# Mutating an antibody against a YqcC family protein

The target is a small YqcC family protein from Gammaproteobacteria. Its binding site combines helices and loops, with hydrophobic patches lying beside charged side chains.

Target sequence: MRRGVRLGELLLDLEAALRKAALWESQPPDPQALASTEPFCIDTLDFCQWLQFVFLPRMHEILDAGLPLPDKCAIAEMAEVHFAAVATSCDSVMQVLRRIDAVVAEKPGFPVRR

The starting binder is an antibody Fv: VH: QVQLVQSGAEVKKPGSSVKVSCKASGGTINDYFISWVRQAPGQGLEWMGWIAPFYGIANYAQKFQGRVIITADESSNTAYMELNSLKSEDTAVYYCAKQEDPFQELFSVGNRGGFDIWGQGTMVTVSS VL: DIVLTQTPLSLPVSLGDQASISCRSSQSLLLSYAFIYLHWYLQKPGQSPKLLIYKIFNRDSGVPDRFSGSGSGTDFTLKISRVEAEDLGVYFCSQMSLSPPATFGAGTKLELK

Predicted starting complex, target first:
Amino acid sequence: MRRGVRLGELLLDLEAALRKAALWESQPPDPQALASTEPFCIDTLDFCQWLQFVFLPRMHEILDAGLPLPDKCAIAEMAEVHFAAVATSCDSVMQVLRRIDAVVAEKPGFPVRR
Amino acid sequence: QVQLVQSGAEVKKPGSSVKVSCKASGGTINDYFISWVRQAPGQGLEWMGWIAPFYGIANYAQKFQGRVIITADESSNTAYMELNSLKSEDTAVYYCAKQEDPFQELFSVGNRGGFDIWGQGTMVTVSS
Amino acid sequence: DIVLTQTPLSLPVSLGDQASISCRSSQSLLLSYAFIYLHWYLQKPGQSPKLLIYKIFNRDSGVPDRFSGSGSGTDFTLKISRVEAEDLGVYFCSQMSLSPPATFGAGTKLELK
Repeated sequence: MRRGVRLGELLLDLEAALRKAALWESQPPDPQALASTEPFCIDTLDFCQWLQFVFLPRMHEILDAGLPLPDKCAIAEMAEVHFAAVATSCDSVMQVLRRIDAVVAEKPGFPVRR
Repeated sequence: QVQLVQSGAEVKKPGSSVKVSCKASGGTINDYFISWVRQAPGQGLEWMGWIAPFYGIANYAQKFQGRVIITADESSNTAYMELNSLKSEDTAVYYCAKQEDPFQELFSVGNRGGFDIWGQGTMVTVSS
Repeated sequence: DIVLTQTPLSLPVSLGDQASISCRSSQSLLLSYAFIYLHWYLQKPGQSPKLLIYKIFNRDSGVPDRFSGSGSGTDFTLKISRVEAEDLGVYFCSQMSLSPPATFGAGTKLELK
């Protein structure tokens, strides 16, 4: 199965996991929050909002256009820090994020700078 | 501090080709997406295509497919745009413009959008 | 291709006036796979375009705070609170996603009455 197809399925699994954990919002944030210039929109979005409104749409755009993937994305490391700070158990979200990181890392891609 | 310096004005006959250069300084051309945008006299801006040298990919507006070739040479830190089969309608100022690598934005800090640095423009006149 | 429609095409002003320029996109820039890639440029006479505002709201370095951008979805606005002589020229909105092509509005000429 092509890596892009598997990754697309994992992005759908991520949406499903977020919905099941009640971390999926029905309304988007204000457009100004989405236009943040800080990494991960850390000044305007919570991490799960960033997953829903920035990460998922950007990854879908990359896959739909056949654009290159990075060498790694390390999203699960970010998620571990976030979920350690909250009382919520999100094992299914974490499992999907680790699989996404693993699929991205299967082949050389563009190096992530900094 | 990044600058894009373009080659000089050219006068060409219909049916010929032109190749405009765009040399980067204060930065590395491989780090950028370089677009070519043209402006006919008294008219607006028209995007022609871009090159992402780091990834080895280029894309062109459908209007220019088959007539335009965009390349980059890392050793000279220079991008090129070649437009073939010139017509009088191709008379315009041709700009190169850079943007920060949008793929890096998702996975690292790189927060300016749009074409943040433009070359000075190259007038290409096509007349018989 | 995403069509950007600017209004007005010509905007005569006196110095000190407030100015407002509209850009409307043929499809939403915010609701699908949208990152906000709507930008504003100023092209002064005889010069290259210069980035003014990126990602709808953000002033580029050195851009005075009398410039502000707003909007969402399909409707976007650039405002100048007090027009100065250095603000005269042609304003372009643009969009660019990861998928080509980038497109520009036709431009709005800000000029003295």

Binder residues carry HC or LC for heavy or light chain, all others are the target's, and numbering runs sequentially along each chain. Every structure and outcome is computed rather than measured, with effects judged by comparing predicted interfaces. Each candidate is built on the working design, the best one so far.

## Tyrosine in place of LC Phe35, proline in place of LC Phe57, leucine in place of LC Ser99

With these mutations, the binder is expected to bind less tightly. Beforehand, LC Phe35 rests against the target's Val54 and Arg58, LC Phe57 covers Pro31, Gln32 and Ala35, and LC Ser99 grazes Glu61. The candidate cannot be placed reliably, so its contacts are unknown, though proline may cover that helix less well than an aromatic ring. The starting design stays.

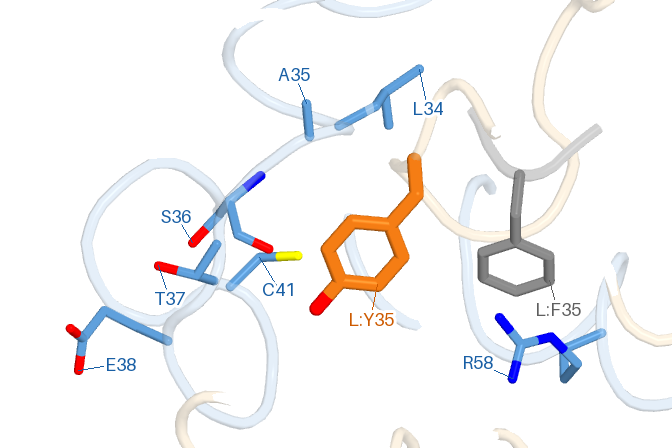
Tyrosine (orange) in place of LC Phe35 (gray), overlaid on the earlier pose near target Leu34, Ala35 and Arg58 (blue). Dashes in these pictures mark polar contacts in a single prediction; the text counts only contacts that most of the models share.

## Tyrosine in place of HC Asp101 and HC Phe107, glutamine in place of HC Pro102

When these mutations enter the working design, predicted binding declines, and they are dropped. All sit in CDR-H3, the third heavy-chain binding loop. There HC Asp101 brushes Arg113, the HC Pro102 backbone hydrogen-bonds to Arg58, and HC Phe107 lies against Pro70, Cys73 and Val112. No dependable pose emerges afterward. Losing proline could loosen the loop, or the added hydroxyl could suit a hydrophobic patch poorly.

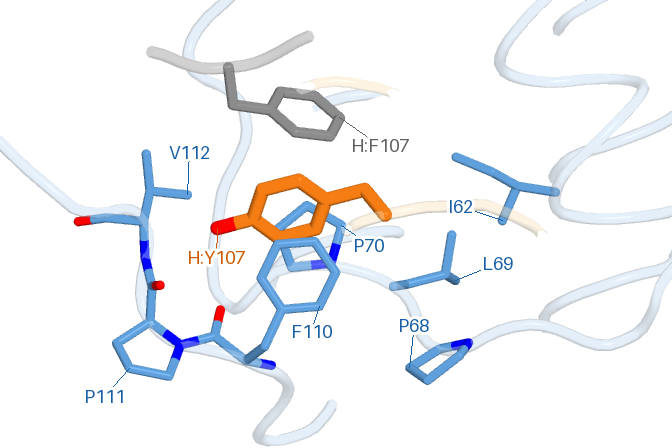
Tyrosine in place of HC Phe107, overlaid on the earlier pose near target Pro70, Phe110 and Val112.

## Tyrosine in place of HC Ser108, tryptophan in place of LC Phe35, methionine in place of LC Phe57

With this set in place, the target is predicted to be engaged worse than by the working design, which stays. HC Ser108 originally hydrogen-bonds to the Arg113 backbone, while both phenylalanines lean on target helices. The bulkier rings might crowd the interface, but the new pose is too uncertain to tell.

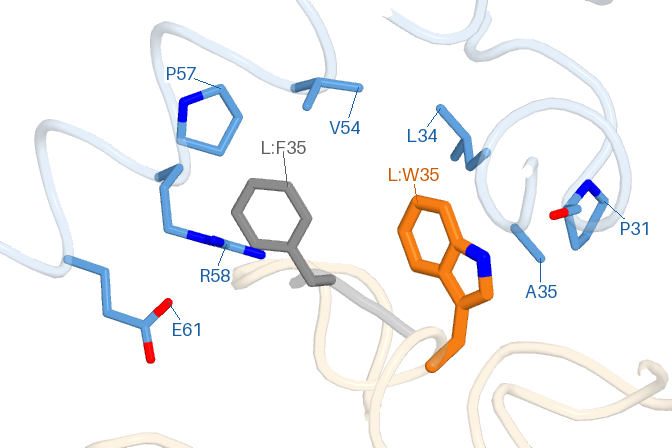
Tryptophan in place of LC Phe35, overlaid on the earlier pose near target Val54, Pro57 and Arg58.

## Serine in place of HC Asn111, leucine in place of LC Ile36, phenylalanine in place of LC Lys55

This combination appears inconsequential for predicted binding and is not kept. LC Leu36 preserves the packing against Leu34 and Ala35, as befits a similar side chain. The shorter HC Ser111 only grazes Thr37, where asparagine sits snugly, and LC Phe55 stays marginal beside Ala35. Elsewhere, HC Phe107 gains Phe40, perhaps offsetting losses that include the salt bridge from HC Glu105 to Arg58.

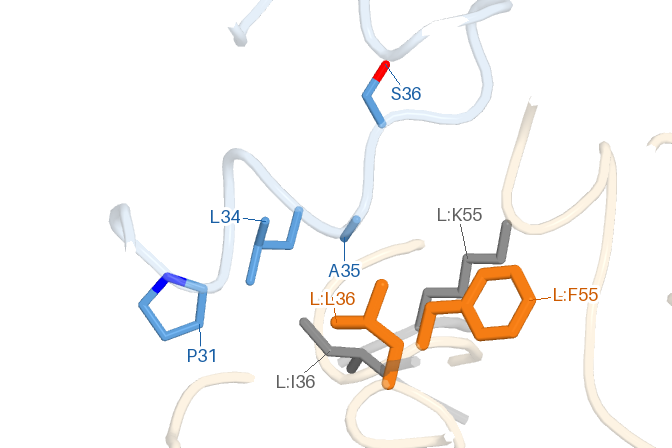
Leucine in place of LC Ile36 and phenylalanine in place of LC Lys55, with target Leu34, Ala35 and Ser36.

## Isoleucine in place of HC Asp31, tyrosine in place of LC Phe35

After these mutations, the modelled binder holds on about as tightly as the working design does, so neither is adopted. HC Ile31 gives up aspartate's salt bridge to Arg113, suggesting that this pairing is dispensable. LC Tyr35 meets Val54 and Arg58 just as phenylalanine does, so the first candidate's decline more likely involves its other mutations.

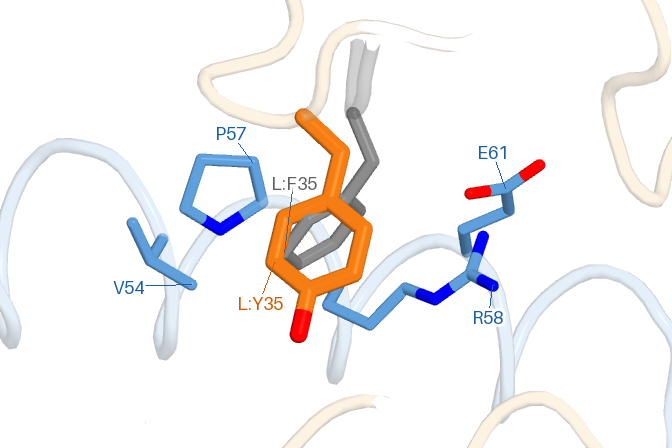
Tyrosine in place of LC Phe35, with target Val54, Pro57, Arg58 and Glu61.

## Lysine in place of LC Tyr33, histidine in place of LC Tyr37, tyrosine in place of LC Ser97

With this trio, the binder is expected to bind less tightly, and the working design stands. Originally LC Tyr33 lies against Pro57 and His60, LC Tyr37 hydrogen-bonds to Arg58, and LC Ser97 skims Glu61. Histidine may be too short to keep that hydrogen bond, but without a trustworthy pose the cause remains open.

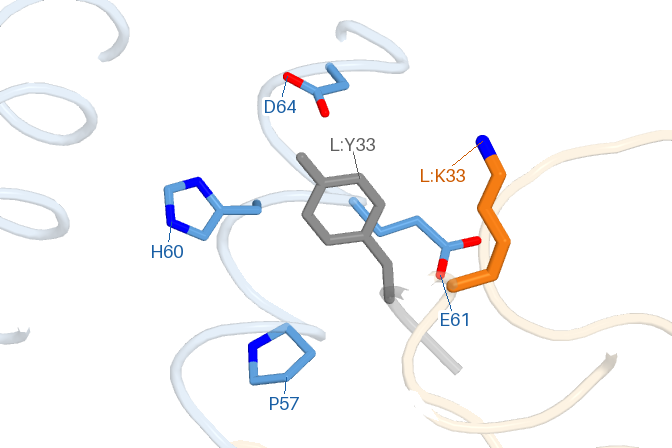
Lysine in place of LC Tyr33, with target Pro57, His60, Glu61 and Asp64.

## Arginine in place of LC Tyr33, proline in place of LC Ile36

When this pair is introduced, predicted binding improves. LC Arg33 leaves Pro57, keeps His60 and forms a salt bridge with Asp64. Its long side chain can lie along the helix while presenting a positive charge to the acid. LC Pro36 retains Ala35 but loses Leu34. The salt bridge is the likelier benefit, though it is not tested alone, and both mutations join the working design.

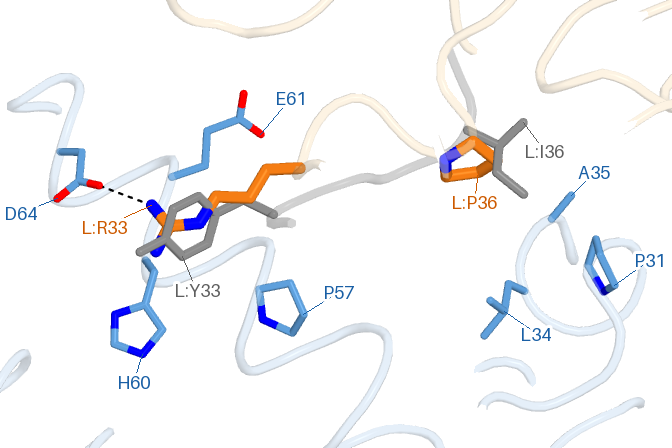
Arginine in place of LC Tyr33 and proline in place of LC Ile36, with target Ala35, His60 and Asp64.

## Arginine in place of HC Ile57, isoleucine in place of HC Phe107

With these in place, the target is expected to be engaged worse than by the working design, and both are discarded. At this stage HC Ile57 contacts Leu67, and HC Phe107 nestles against Phe40 and Ile75. The candidate has no reliable pose, but adding charge at one hydrophobic contact and shrinking another could each be costly.

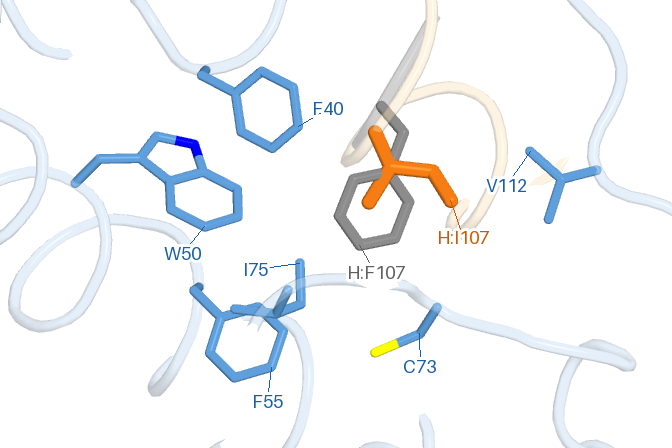
Isoleucine in place of HC Phe107, with target Phe40, Trp50, Phe55 and Ile75.

## Lysine in place of HC Phe54, glycine in place of LC Pro101

This pair appears beneficial to predicted binding and is carried forward. HC Phe54 only brushes Arg113, LC Pro101 has no lasting contact, and neither replacement holds the target steadily. Elsewhere, HC Trp50 gains Leu67 and HC Phe103 gains Cys73. The effect may be indirect, since contacts at the mutated positions do not explain it.

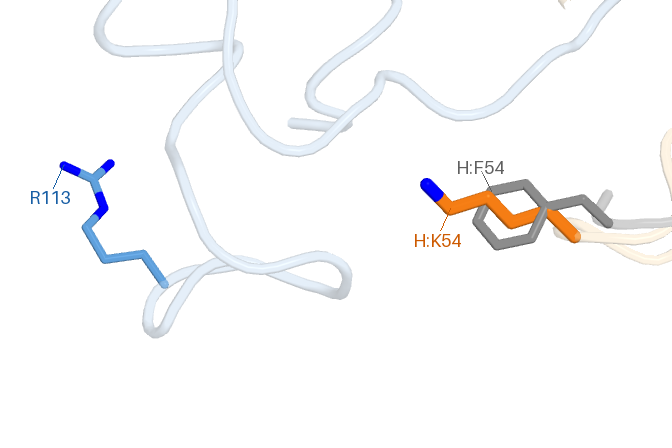
Lysine in place of HC Phe54, with target Arg113.

## Glutamate in place of HC Asp31, tyrosine in place of HC Phe103, leucine in place of LC Phe35

After these mutations, the binder is predicted to hold on more tightly than the working design does. HC Tyr103 keeps the ring's contacts with Met59, Ile62 and Pro70, trades Cys73 for Pro68 and Leu69, and hydrogen-bonds to the Pro68 backbone. Tyrosine seems well suited to a hydrophobic patch edged by exposed backbone.

LC Leu35 meets Arg58, whereas phenylalanine by now sits against Pro31 and Leu34. HC Glu31, like the aspartate it replaces, makes no steady contact, and HC Lys54 gains a salt bridge to Asp71. All three mutations are kept, with no way to divide the credit.

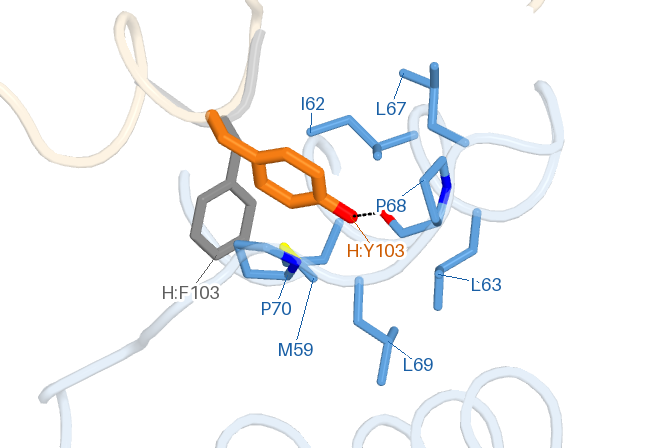
Tyrosine in place of HC Phe103, with target Met59, Ile62, Pro68 and Pro70.

## Tyrosine in place of LC Arg33 and LC Asp60

With these tyrosines, the binder is expected to bind far less tightly, and neither is kept. LC Tyr33 returns to Pro57, giving up His60 and the Asp64 salt bridge, while LC position 60 has no stable contact either way. This supports a role for LC Arg33, although the bridge from HC Lys54 to Asp71 also disappears and LC Tyr60 could act indirectly.

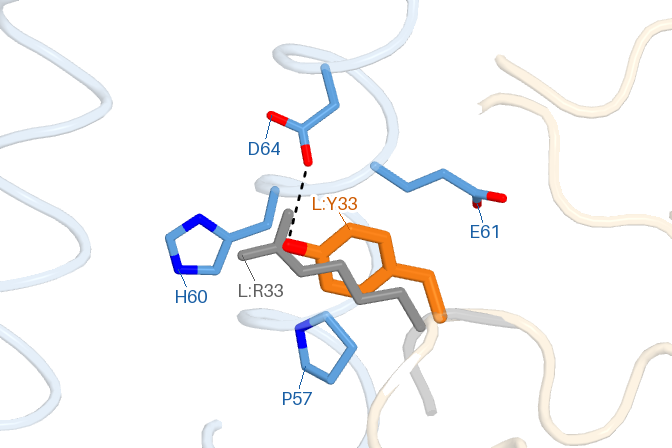
Tyrosine in place of LC Arg33, with target Pro57, His60 and Asp64.

## Leucine in place of HC Gly110, tryptophan in place of LC Pro36

When these mutations are introduced, predicted binding declines sharply, so they are set aside. HC Leu110 loses glycine's faint contact with Thr37, and LC Trp36 hydrogen-bonds to Glu61 instead of resting on Leu34. The whole pose shifts, and HC Tyr103 loses Met59. The added bulk plausibly does not fit the earlier arrangement.

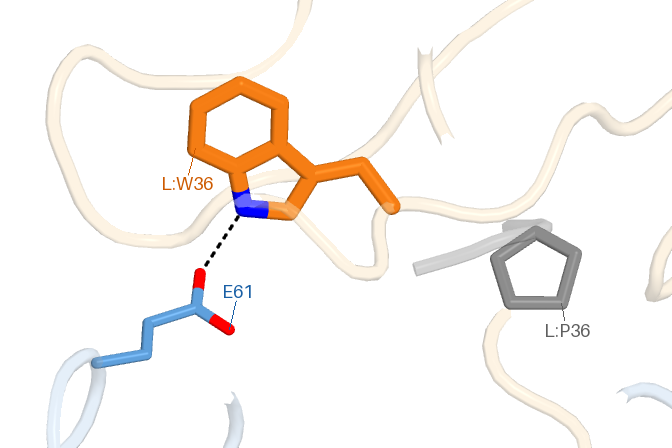
Tryptophan in place of LC Pro36 beside target Glu61, with the old binder overlaid on the new pose.

## Glycine in place of HC Tyr103, valine in place of LC Leu98

With this pair in place, modelled engagement is worse than for the working design, which stays. HC Gly103 merely grazes Ile62, Pro68 and Pro70, and the hydrogen bond to Pro68 is gone. LC Val98 keeps its backbone hydrogen bond to Glu61 but loses leucine's packing against Glu61, Ile62 and Ala65. Both smaller residues probably leave the interface underfilled.

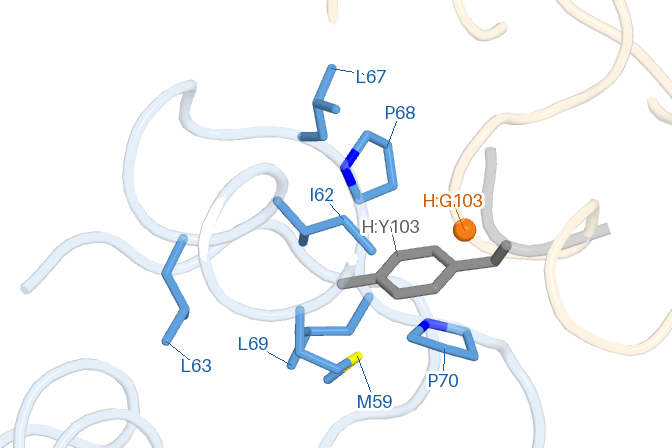
Glycine in place of HC Tyr103, with target Ile62, Pro68 and Pro70.

## Alanine in place of HC Tyr103, isoleucine in place of LC Leu30

These mutations appear detrimental to predicted binding and are dropped. Of tyrosine's partners, HC Ala103 retains only Pro70, while LC Ile30 loses slight contacts with Pro31 and Leu34. Both candidates that remove the HC Tyr103 ring fare worse, which suggests it matters, though each carries a second mutation.

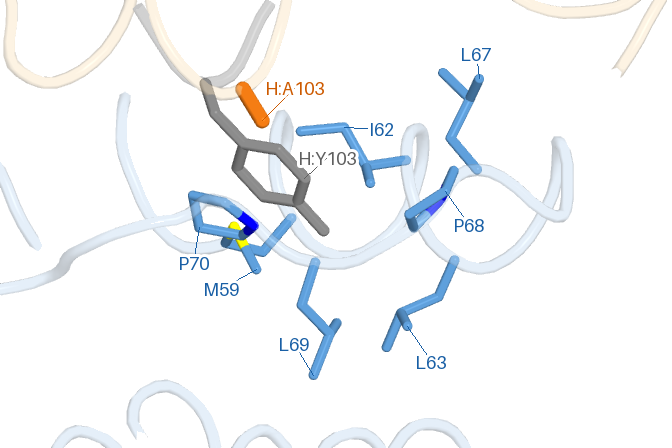
Alanine in place of HC Tyr103, with target Met59, Ile62, Pro68 and Pro70.

## Isoleucine in place of LC Pro36, arginine in place of LC Pro100, proline in place of LC Gly101

After these mutations, the binder is expected to hold on more tightly than the working design does, and all are kept. LC Ile36 and LC Pro101 restore starting residues. Neither contacts the target steadily, so LC position 36 gives up Leu34. LC Arg100 just reaches Glu61, where proline has no steady contact.

Elsewhere, HC Ile57 gains Pro68, HC Phe107 gains Pro70 and the HC Pro102 backbone bonds to Arg58, while HC Lys54 loses Asp71. The loops may settle more favorably, but the local contacts offer little explanation.

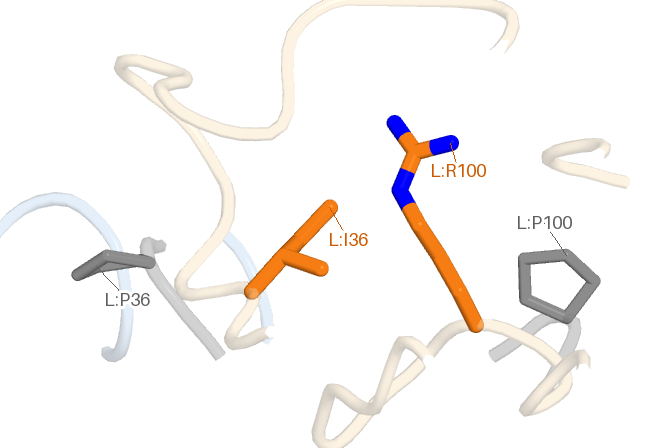
Isoleucine in place of LC Pro36 and arginine in place of LC Pro100, with the old binder overlaid on the new pose and no target residue close enough to draw.

## The resulting design

This last candidate is the best overall, with a confidently modelled interface and far better predicted binding than the start. It differs from the start at HC Glu31, HC Lys54, HC Tyr103, LC Arg33, LC Leu35 and LC Arg100.

Final sequence: VH: QVQLVQSGAEVKKPGSSVKVSCKASGGTINEYFISWVRQAPGQGLEWMGWIAPKYGIANYAQKFQGRVIITADESSNTAYMELNSLKSEDTAVYYCAKQEDPYQELFSVGNRGGFDIWGQGTMVTVSS VL: DIVLTQTPLSLPVSLGDQASISCRSSQSLLLSRALIYLHWYLQKPGQSPKLLIYKIFNRDSGVPDRFSGSGSGTDFTLKISRVEAEDLGVYFCSQMSLSRPATFGAGTKLELK

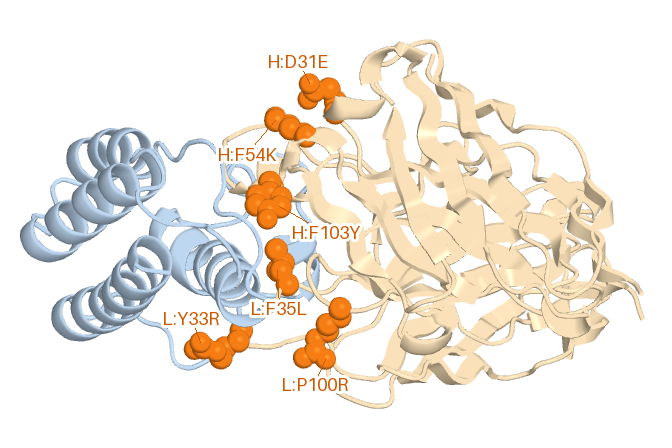
The final complex, with the target pale blue, the binder pale orange and side chains that differ from the start as orange spheres.

## What this target wants from a binder

The predictions favor large hydrophobic side chains in CDR-H3. HC Tyr103 covers Ile62, Pro68 and Pro70 while hydrogen-bonding to the target backbone, HC Leu106 meets Phe55 and Arg58, and HC Phe107 lies against Pro70, Lys72 and Cys73.

Along the target's charged helix, they favor complementary partners: LC Arg33 for Asp64, HC Glu105 for Arg58, and hydrogen bonds from LC Ser97 and LC Ser99 to Glu61. LC Leu35 and LC Leu98 add packing there, while LC Phe57 supplies a ring against Pro31, Gln32 and Ala35.

They disfavor combinations that shrink HC Tyr103, replace HC Phe107 or LC Phe57, return LC Arg33 to tyrosine, or pair tryptophan at LC position 36 with leucine at HC position 110. Because every candidate changes several residues, each single-position preference remains an inference.